Editing a nanobody against a Curtobacterium DUF1508 protein

A tryptophan presents its broad, flat rings near the end of a helix in our target, a DUF1508 domain-containing protein from Curtobacterium. That helix and a strand near the start of the chain form most of the site considered here, and the binder is a nanobody. Nothing is measured in the laboratory: every structure and every outcome is computed.

Target sequence: MQAITWRHDSGAHWTARRDGIVVGTIDQGQGYELHSTDGTIRGSHNSLGNAQAQLDAWAAWTIGPDRS

Starting nanobody: EVQLVESGGGLVQPGGSLRLSCAASGFTSSIVLKAWFRQAPGKEREGVSGILNSAGVKYYADSVKGRFTISSDNAKNTVYLQMNSLRPEDTAVYYCARFIIYLSDTTSRVEADYWGKGTLVTVSS

The predicted pose of the binder on its target:
Amino acid sequence: MQAITWRHDSGAHWTARRDGIVVGTIDQGQGYELHSTDGTIRGSHNSLGNAQAQLDAWAAWTIGPDRS
Amino acid sequence: EVQLVESGGGLVQPGGSLRLSCAASGFTSSIVLKAWFRQAPGKEREGVSGILNSAGVKYYADSVKGRFTISSDNAKNTVYLQMNSLRPEDTAVYYCARFIIYLSDTTSRVEADYWGKGTLVTVSS
């Protein structure tokens, strides 16, 4: 399973890439809002690390076993 | 050495309940997806439920939503699957799994996955 590269684009915005392709973003307001690019995942978190981990956990849950 | 041990499987009648447990030893990571998968004879292994311990995010397969509940006891390093309103189609070997997530300032990935040996659940009259 390929790693996700995170770029801190600005003080309140992060972009996730896998294999060069943008797969998600995080925006900070009251909390950290994760959105996947394909719209299948979203989440609100009180830490950046939890938001980042959600995207990896979803990939492990859906891609690894049966769908890749 | 990481080890996962499932327990709680058995024979139960339709409509019954079982509670599966998965105890882990040897883990040092704080970011772990704890999951249950199942495999019925002649079928592919499928995801049943998962919990991301750091964020409290839970996942359920559509076929079990409303009937199964995942929970964890972090002090005991144990995850549970409460299975209610069991049906014959829930018959399978149930496996627990742990997916270890590595996270740094610039990178995240699933670093490792660990699997138990499975516990058989049979739902039959």
């Amino acid at each position: 399973m390929q790693a996700i590269t995170w770029r801190h684009d600005s003080g309140a915005h992060w972009t996730a890439r896998r294999d060069g392709i943008v797969v998600g973003t995080i925006d900070q307001g009251q909390g950290y809002e994760l959105h996947s690019t394909d719209g299948t995942i979203r989440g609100s978190h009180n830490s950046l690390g939890n938001a980042q981990a959600q995207l990896d956990a979803w990939a492990a849950w859906t891609i690894g076993p049966d769908r890749s | 050495e990481v080890q996962l041990v499932e327990s709680g499987g058995g024979l139960v009648q339709p409509g019954g309940s079982l509670r599966l447990s998965c105890a882990a030893s040897g883990f040092t990571s704080s970011i772990v997806l704890k999951a249950w998968f199942r495999q019925a004879p002649g079928k592919e292994r499928e995801g049943v439920s998962g919990i991301l311990n750091s964020a409290g995010v839970k996942y359920y397969a559509d076929s079990v939503k409303g009937r199964f509940t995942i929970s964890s006891d972090n002090a005991k390093n144990t995850v549970y699957l409460q299975m209610n309103s069991l049906r014959p189609e829930d018959t399978a070997v149930y496996y627990c799994a742990r997916f270890i997530i590595y996270l740094s300032d610039t990178t995240s990935r699933v670093e490792a996955d660990y699997w138990g040996k499975g516990t058989l659940v049979t739902v039959s009259s």

Residues are numbered sequentially along each chain, with no antibody numbering scheme. At the start, the nanobody's three binding loops, CDR1, CDR2 and CDR3, lie against the target helix, which carries the tryptophan, W61. CDR3 also pairs its backbone with target strand residues I4 and W6. Each variant is made from the best design so far, called the parent, and is compared with it.

The first variant is A35I+E111D, and its predicted engagement of the target strengthens. In CDR1, A35 only grazes target W61, whereas isoleucine reaches far enough to rest against it. Position 111, in CDR3, has no lasting target contact with either acid. A larger nonpolar surface against the tryptophan is the likely benefit, although the two edits are not tested apart. Both are kept in the new parent.

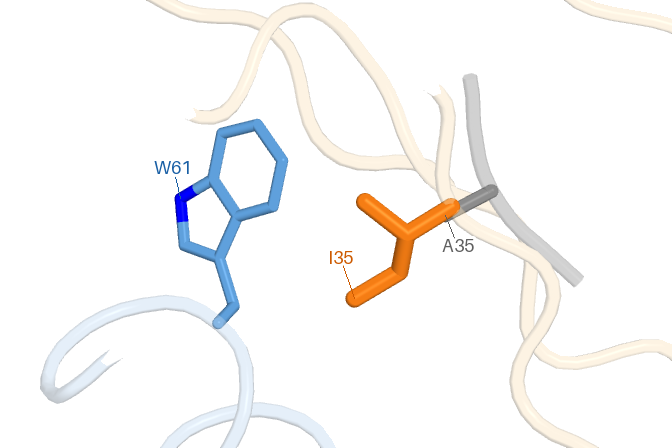
A35I beside target W61, with the old side chain gray, the new one orange and target residues blue, as in all the close-ups. Each close-up shows one of several predicted models, with close polar atoms joined by dashes; the discussion ignores those that don't recur across predictions.

V57S is classed as reducing predicted affinity. The CDR2 valine lies against target Q54, while serine merely brushes target H45. Nearby, binder S54 and Y59 lose hydrogen bonds to target N50 and W58, respectively. A small polar group seems a poor substitute for the branched hydrocarbon that supports this part of the loop, and the parent stands.

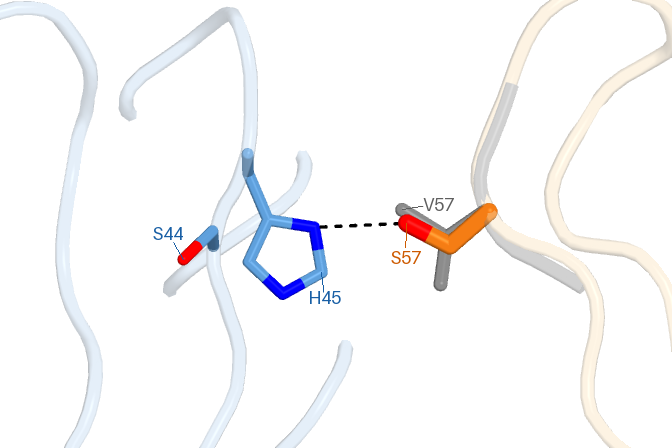
V57S with target S44 and H45, the old binder laid onto the new pose.

For L33I+S54T+F99R+I101N, modelled affinity falls sharply, and the variant cannot be placed reliably on the target. In the parent, L33 of CDR1 and I101 of CDR3 both cover target A57, S54 hydrogen-bonds through its backbone to target N50, and F99 has no steady contact. Putting polar asparagine over an alanine methyl group could be costly, but any of the edits may contribute.

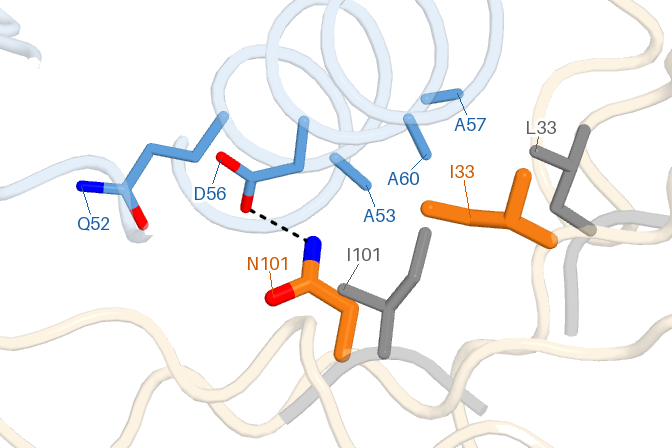
I101N and L33I with target Q52, A53, D56, A57 and A60.

With L33W+S54Y+T107E+V110E, predicted engagement weakens greatly, again with no dependable binding mode. Large rings replace the leucine at target A57 and the serine at target N50. Glutamates replace CDR3 residues that lightly touch the target strand and target D56 and A60. Crowding and repulsion from D56 are both plausible, and this variant cannot separate them.

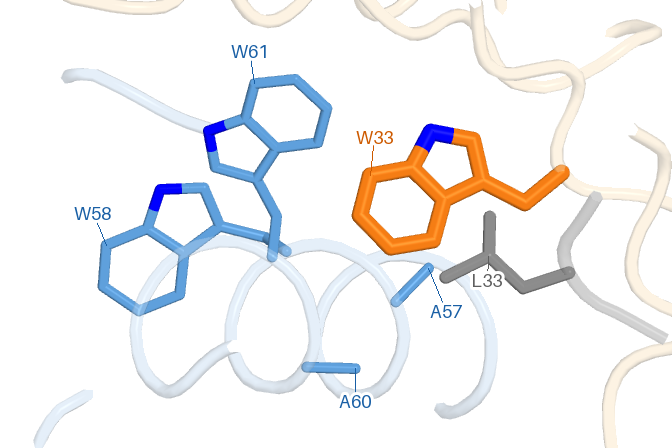
L33W with target A57, W58, A60 and W61.

L33I+A55G+F99E+V110I is classed as strongly reducing predicted affinity. The edits reshape the side chain over target A57, remove the CDR2 methyl group at target N50, put a charge in place of a phenylalanine and enlarge the valine near target D56 and A60. The resulting placement is too uncertain to show which change matters.

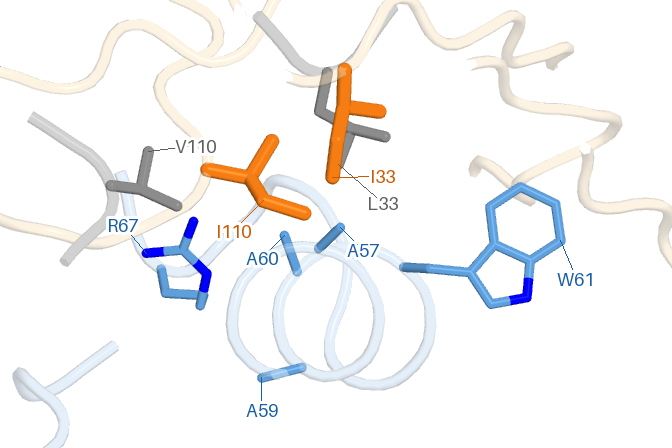
V110I and L33I, laid onto the earlier design's pose, with target A57, A59, A60, W61 and R67.

For A55Y, computed affinity worsens. Tyrosine meets target N50 just as alanine does, but binder V57 leaves target Q54, and the hydrogen bonds from binder S54 and Y59 are lost. The ring appears to displace its CDR2 neighbours without finding a new partner. Contacts gained by binder F99 and L103, which also appear with V57S, do not make up the difference, so A55 stays.

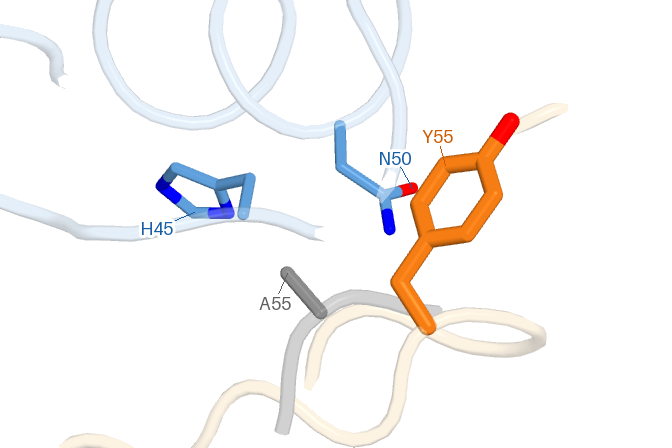
A55Y with target H45 and N50.

With R109W, predicted engagement is essentially unchanged. Both side chains at this CDR3 position lie against target A3. The backbone hydrogen bond to target D56 disappears, while binder R45 gains a contact with target P65. Arginine's charge therefore seems dispensable, but tryptophan offers no advantage and is not adopted.

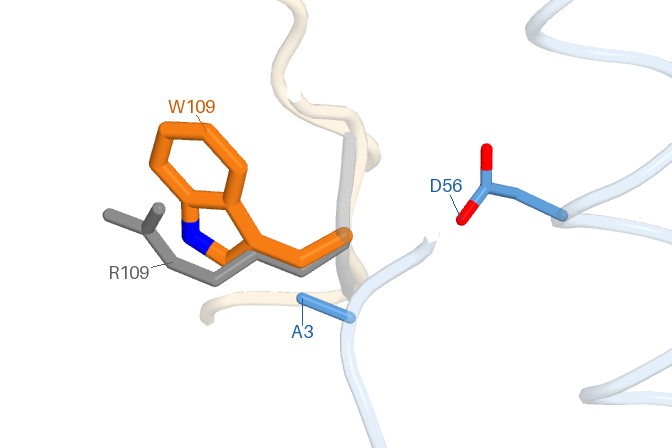
R109W with target A3 and D56.

T107I+S108F is classed as severely reducing predicted affinity. In the parent, T107 only skims the target strand, but S108 pairs its backbone with target I4 and hydrogen-bonds to target W6 and D56, linking strand and helix. Phenylalanine has no hydroxyl and needs much more room. It is the likelier culprit, though it is not tested alone and the variant has no trustworthy pose.

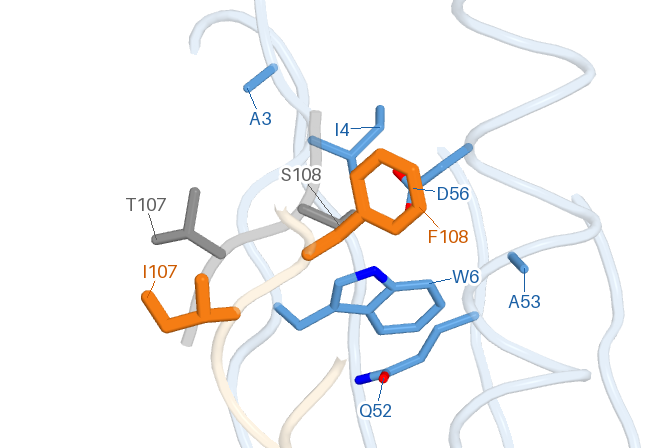
S108F and T107I with target A3, I4, W6, Q52, A53 and D56.

For L103T, modelled affinity improves greatly. The CDR3 leucine contacts only target G49, whereas threonine fits against target G49, Q52 and A53. Its binder neighbour S104 also gains a backbone hydrogen bond to Q52, while binder A55 loses its hold on target N50. Glycine and alanine leave the helix surface low here, and a shorter side chain probably lets the loop settle closer. This variant becomes the parent.

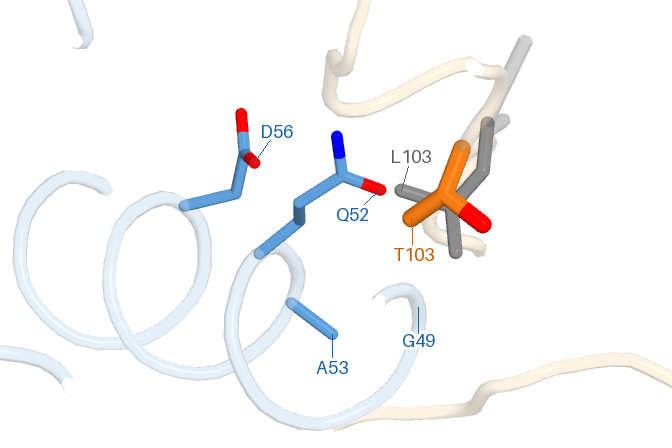
L103T with target G49, Q52, A53 and D56.

With D105P, predicted engagement holds about level. Aspartate and proline both make only glancing contact with target W6 and Q52, and binder T103 slips away from Q52. This CDR3 position apparently needs no negative charge and accepts proline's restricted backbone. The parent is retained.

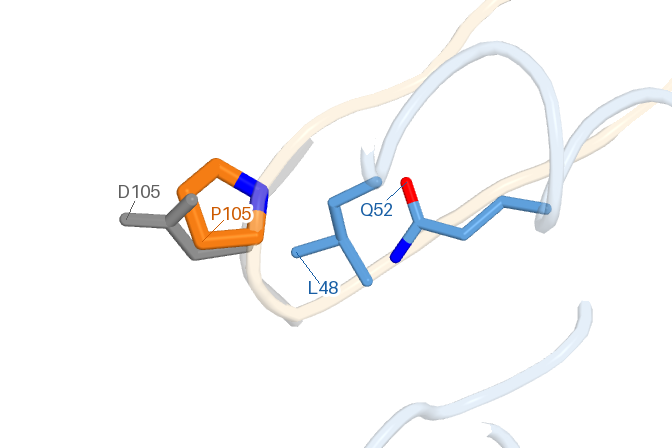
D105P with target L48 and Q52.

S54V+V57I+D105P+T107V is classed as enhancing predicted affinity. In CDR2, valine at 54 trades serine's hydrogen bonds to target N50 for nonpolar contact with the same residue, and I57 keeps the contact with target Q54. In CDR3, P105 and V107 touch the target only lightly. All four edits make the loops less polar, which may lower the cost of shedding water on binding. D105P alone is neutral, so the others probably matter, but none can be singled out. All four enter the parent.

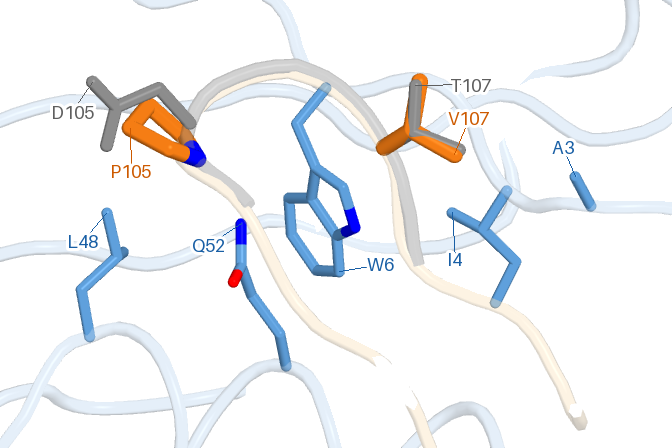
T107V and D105P with target A3, I4, W6, L48 and Q52.

For I31N+L33V+I35F+S108I, computed affinity drops steeply, leaving no credible arrangement of the complex. The parent's I31, L33 and I35 form a nonpolar row in CDR1 against target A53, A57 and W61, successive turns on one face of the helix. The variant alters that whole row and removes the hydroxyl of S108 as well, so the loss cannot be assigned to one edit.

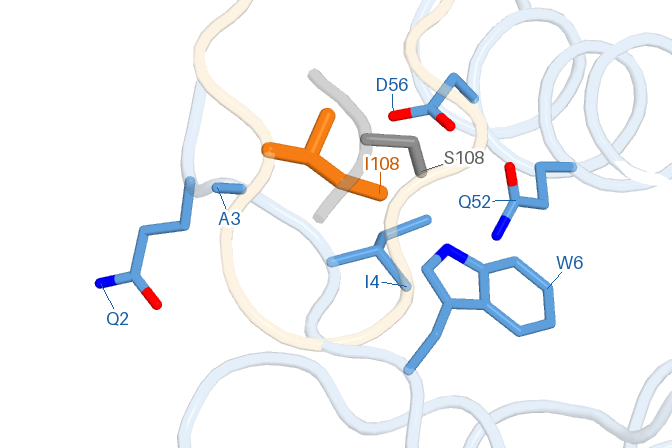
S108I, laid onto the earlier design's pose, with target Q2, A3, I4, W6, Q52 and D56.

With T106L, predicted engagement stays much the same. This CDR3 residue pairs its backbone with that of target W6, and leucine preserves the hydrogen bond. A contact made by the main chain can survive a considerable change of side chain. With nothing gained, T106 remains.

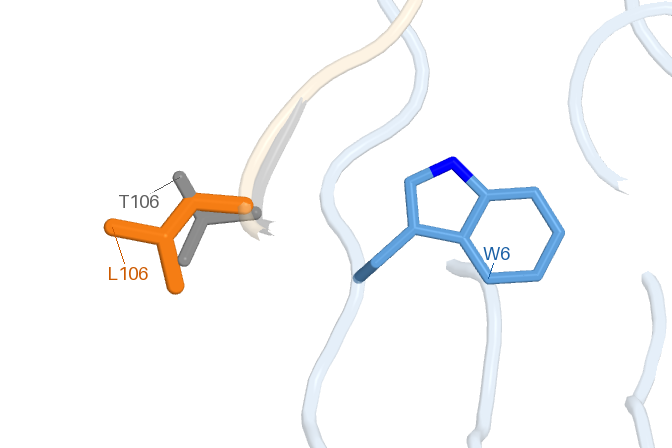
T106L with target W6.

T103Y+S108Y is classed as greatly reducing predicted affinity. The parent's T103 sits against target G49 and A53, and its S108 bridges the target strand and D56. Tyrosine keeps a hydroxyl at each position but holds it at the far end of a large ring. Lack of room is a reasonable inference, although the variant's position on the target is unresolved.

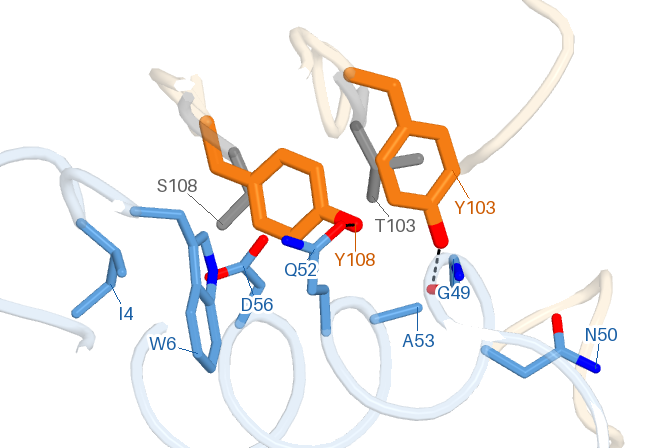
S108Y and T103Y with target I4, W6, G49, N50, Q52, A53 and D56.

For T103E+S108D, modelled affinity is also far lower, with no reliable structure for the complex. Glutamate brings charge to the nonpolar patch at target G49 and A53, and aspartate replaces a hydrogen-bond partner of target D56 with a like charge. Aspartate is fairly small, so chemistry may matter here as well as size, but the edits are again confounded.

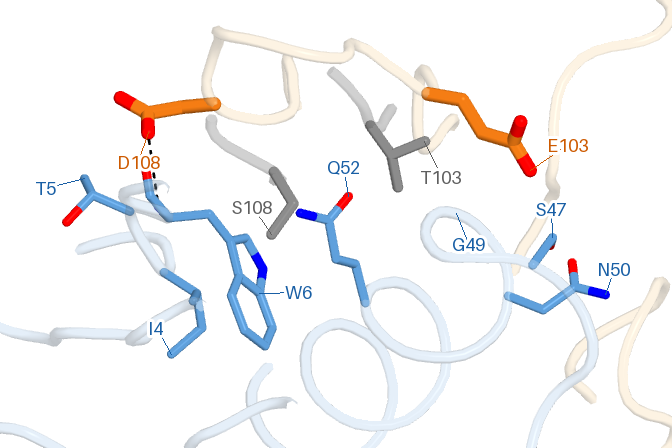
S108D and T103E with target I4, T5, W6, S47, G49, N50 and Q52.

With I31W+Y59F, predicted engagement wanes. Tryptophan extends the CDR1 contact from target A53 to G49 and N50, hydrogen-bonding to the latter. Phenylalanine in CDR2 keeps tyrosine's contacts with target W58 and W61 and adds target A57. However, binder V54 loses target N50, binder T103 loses target G49, and binder L52 shifts from target Q54 to A53. The tryptophan may be taking surface from its neighbours, though the missing tyrosine hydroxyl could also count. Neither edit is kept.

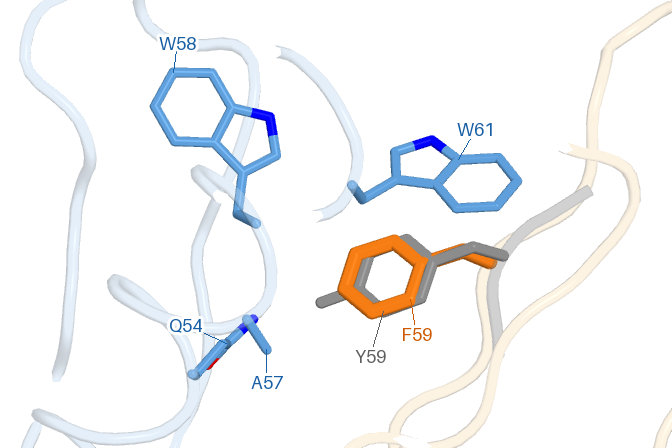
Y59F with target Q54, A57, W58 and W61.

G50R is classed as sharply reducing predicted affinity. This glycine, at the base of CDR2, lies just within reach of target W61, and the arginine variant has no convincing placement. Since the edit stands alone, the loss belongs to this position. The absence of a side chain probably leaves space for the target tryptophan, space that a long, charged arginine would invade.

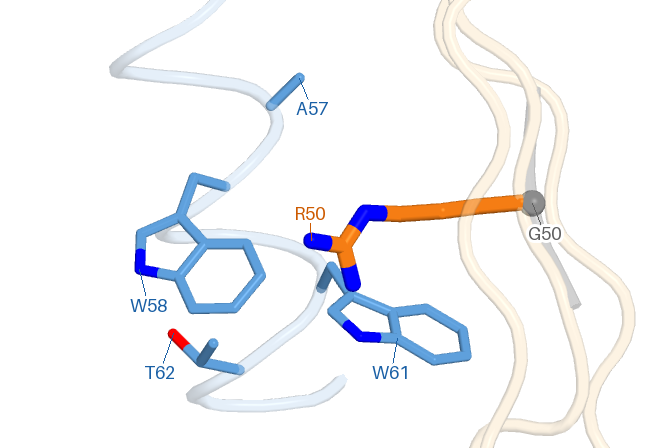
G50R, laid onto the earlier design's pose, with target A57, W58, W61 and T62.

For T103L+V110N, computed affinity declines heavily and the binding mode becomes uncertain. Restoring leucine over target G49 and A53 reverses a large earlier gain, so some loss is expected. Yet earlier parents carry L103 and still adopt a defined pose. Making position 110 polar, where valine lightly touches target M1, D56 and A60, may therefore add to the damage.

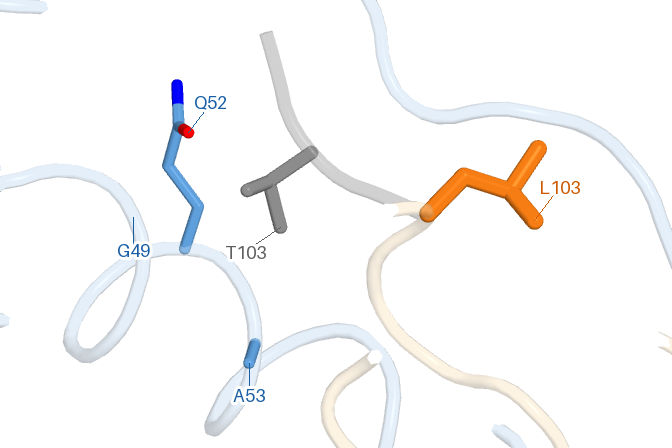
T103L, laid onto the earlier design's pose, with target G49, Q52 and A53.

With L33W+A55Q, predicted engagement weakens markedly. Leucine's contact with target A57 is lost, and the tryptophan finds no stable partner despite its size. At 55, a faint contact with target H45 gives way to equally faint ones with target N46 and N50. A ring too large for the space over A57 is a plausible cause, though glutamine may share the blame. The parent stands.

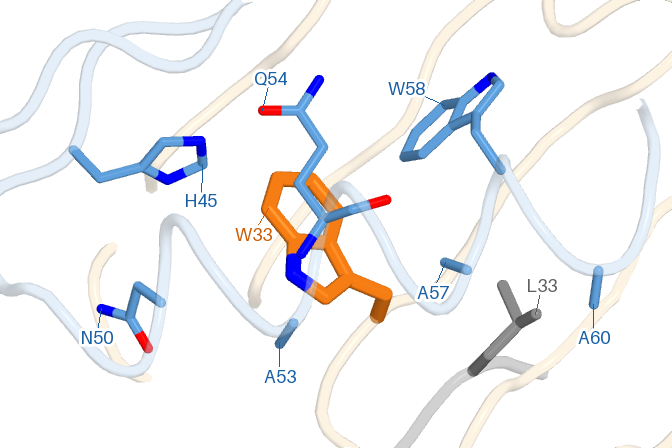
L33W with target H45, N50, A53, Q54, A57, W58 and A60.

The best design overall is thus the last parent, carrying A35I+S54V+V57I+L103T+D105P+T107V+E111D. Its predicted binding is far stronger than that of the starting nanobody, and its interface is modelled with confidence.

Final nanobody: EVQLVESGGGLVQPGGSLRLSCAASGFTSSIVLKIWFRQAPGKEREGVSGILNVAGIKYYADSVKGRFTISSDNAKNTVYLQMNSLRPEDTAVYYCARFIIYTSPTVSRVDADYWGKGTLVTVSS

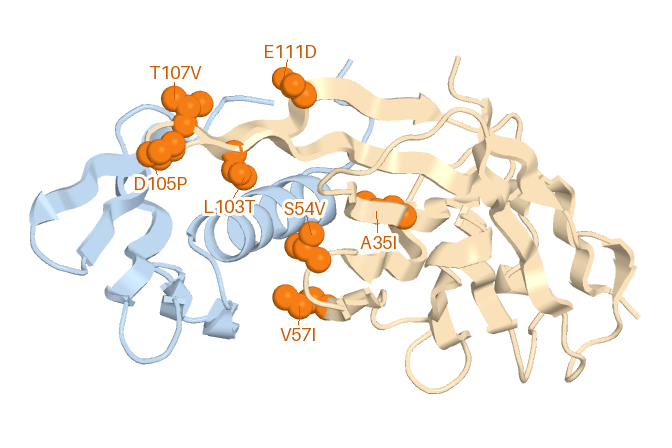
The whole final complex, with the target pale blue, the binder pale orange and side chains that differ from the start as orange spheres.

Along the target helix, the predictions favor nonpolar side chains of moderate size. Binder I31, L33, L52 and I101 cover the patch around target A53 and A57, while binder I35 and Y59 meet target W61, with G50 apparently leaving it room. Branched hydrocarbons at binder 54 and 57 suit target N50 and Q54, and binder F37, F99 and W115 gather around target P65. At target G49, the predictions favor compact threonine over leucine at binder 103, the clearest gain from a single edit.

Along the target strand, they favor keeping the backbone pairing of binder 106 and 108 with target W6 and I4, and keeping serine at 108, where it also reaches target D56. Every variant that replaces this serine or L33 fares far worse, though always in company with other edits. Binder positions 105, 106 and 109 tolerate the substitutions tried. The changes to avoid are arginine at 50, tyrosine at 55 and serine at 57, and, less certainly, large rings or new charges where the loops press closely against the helix.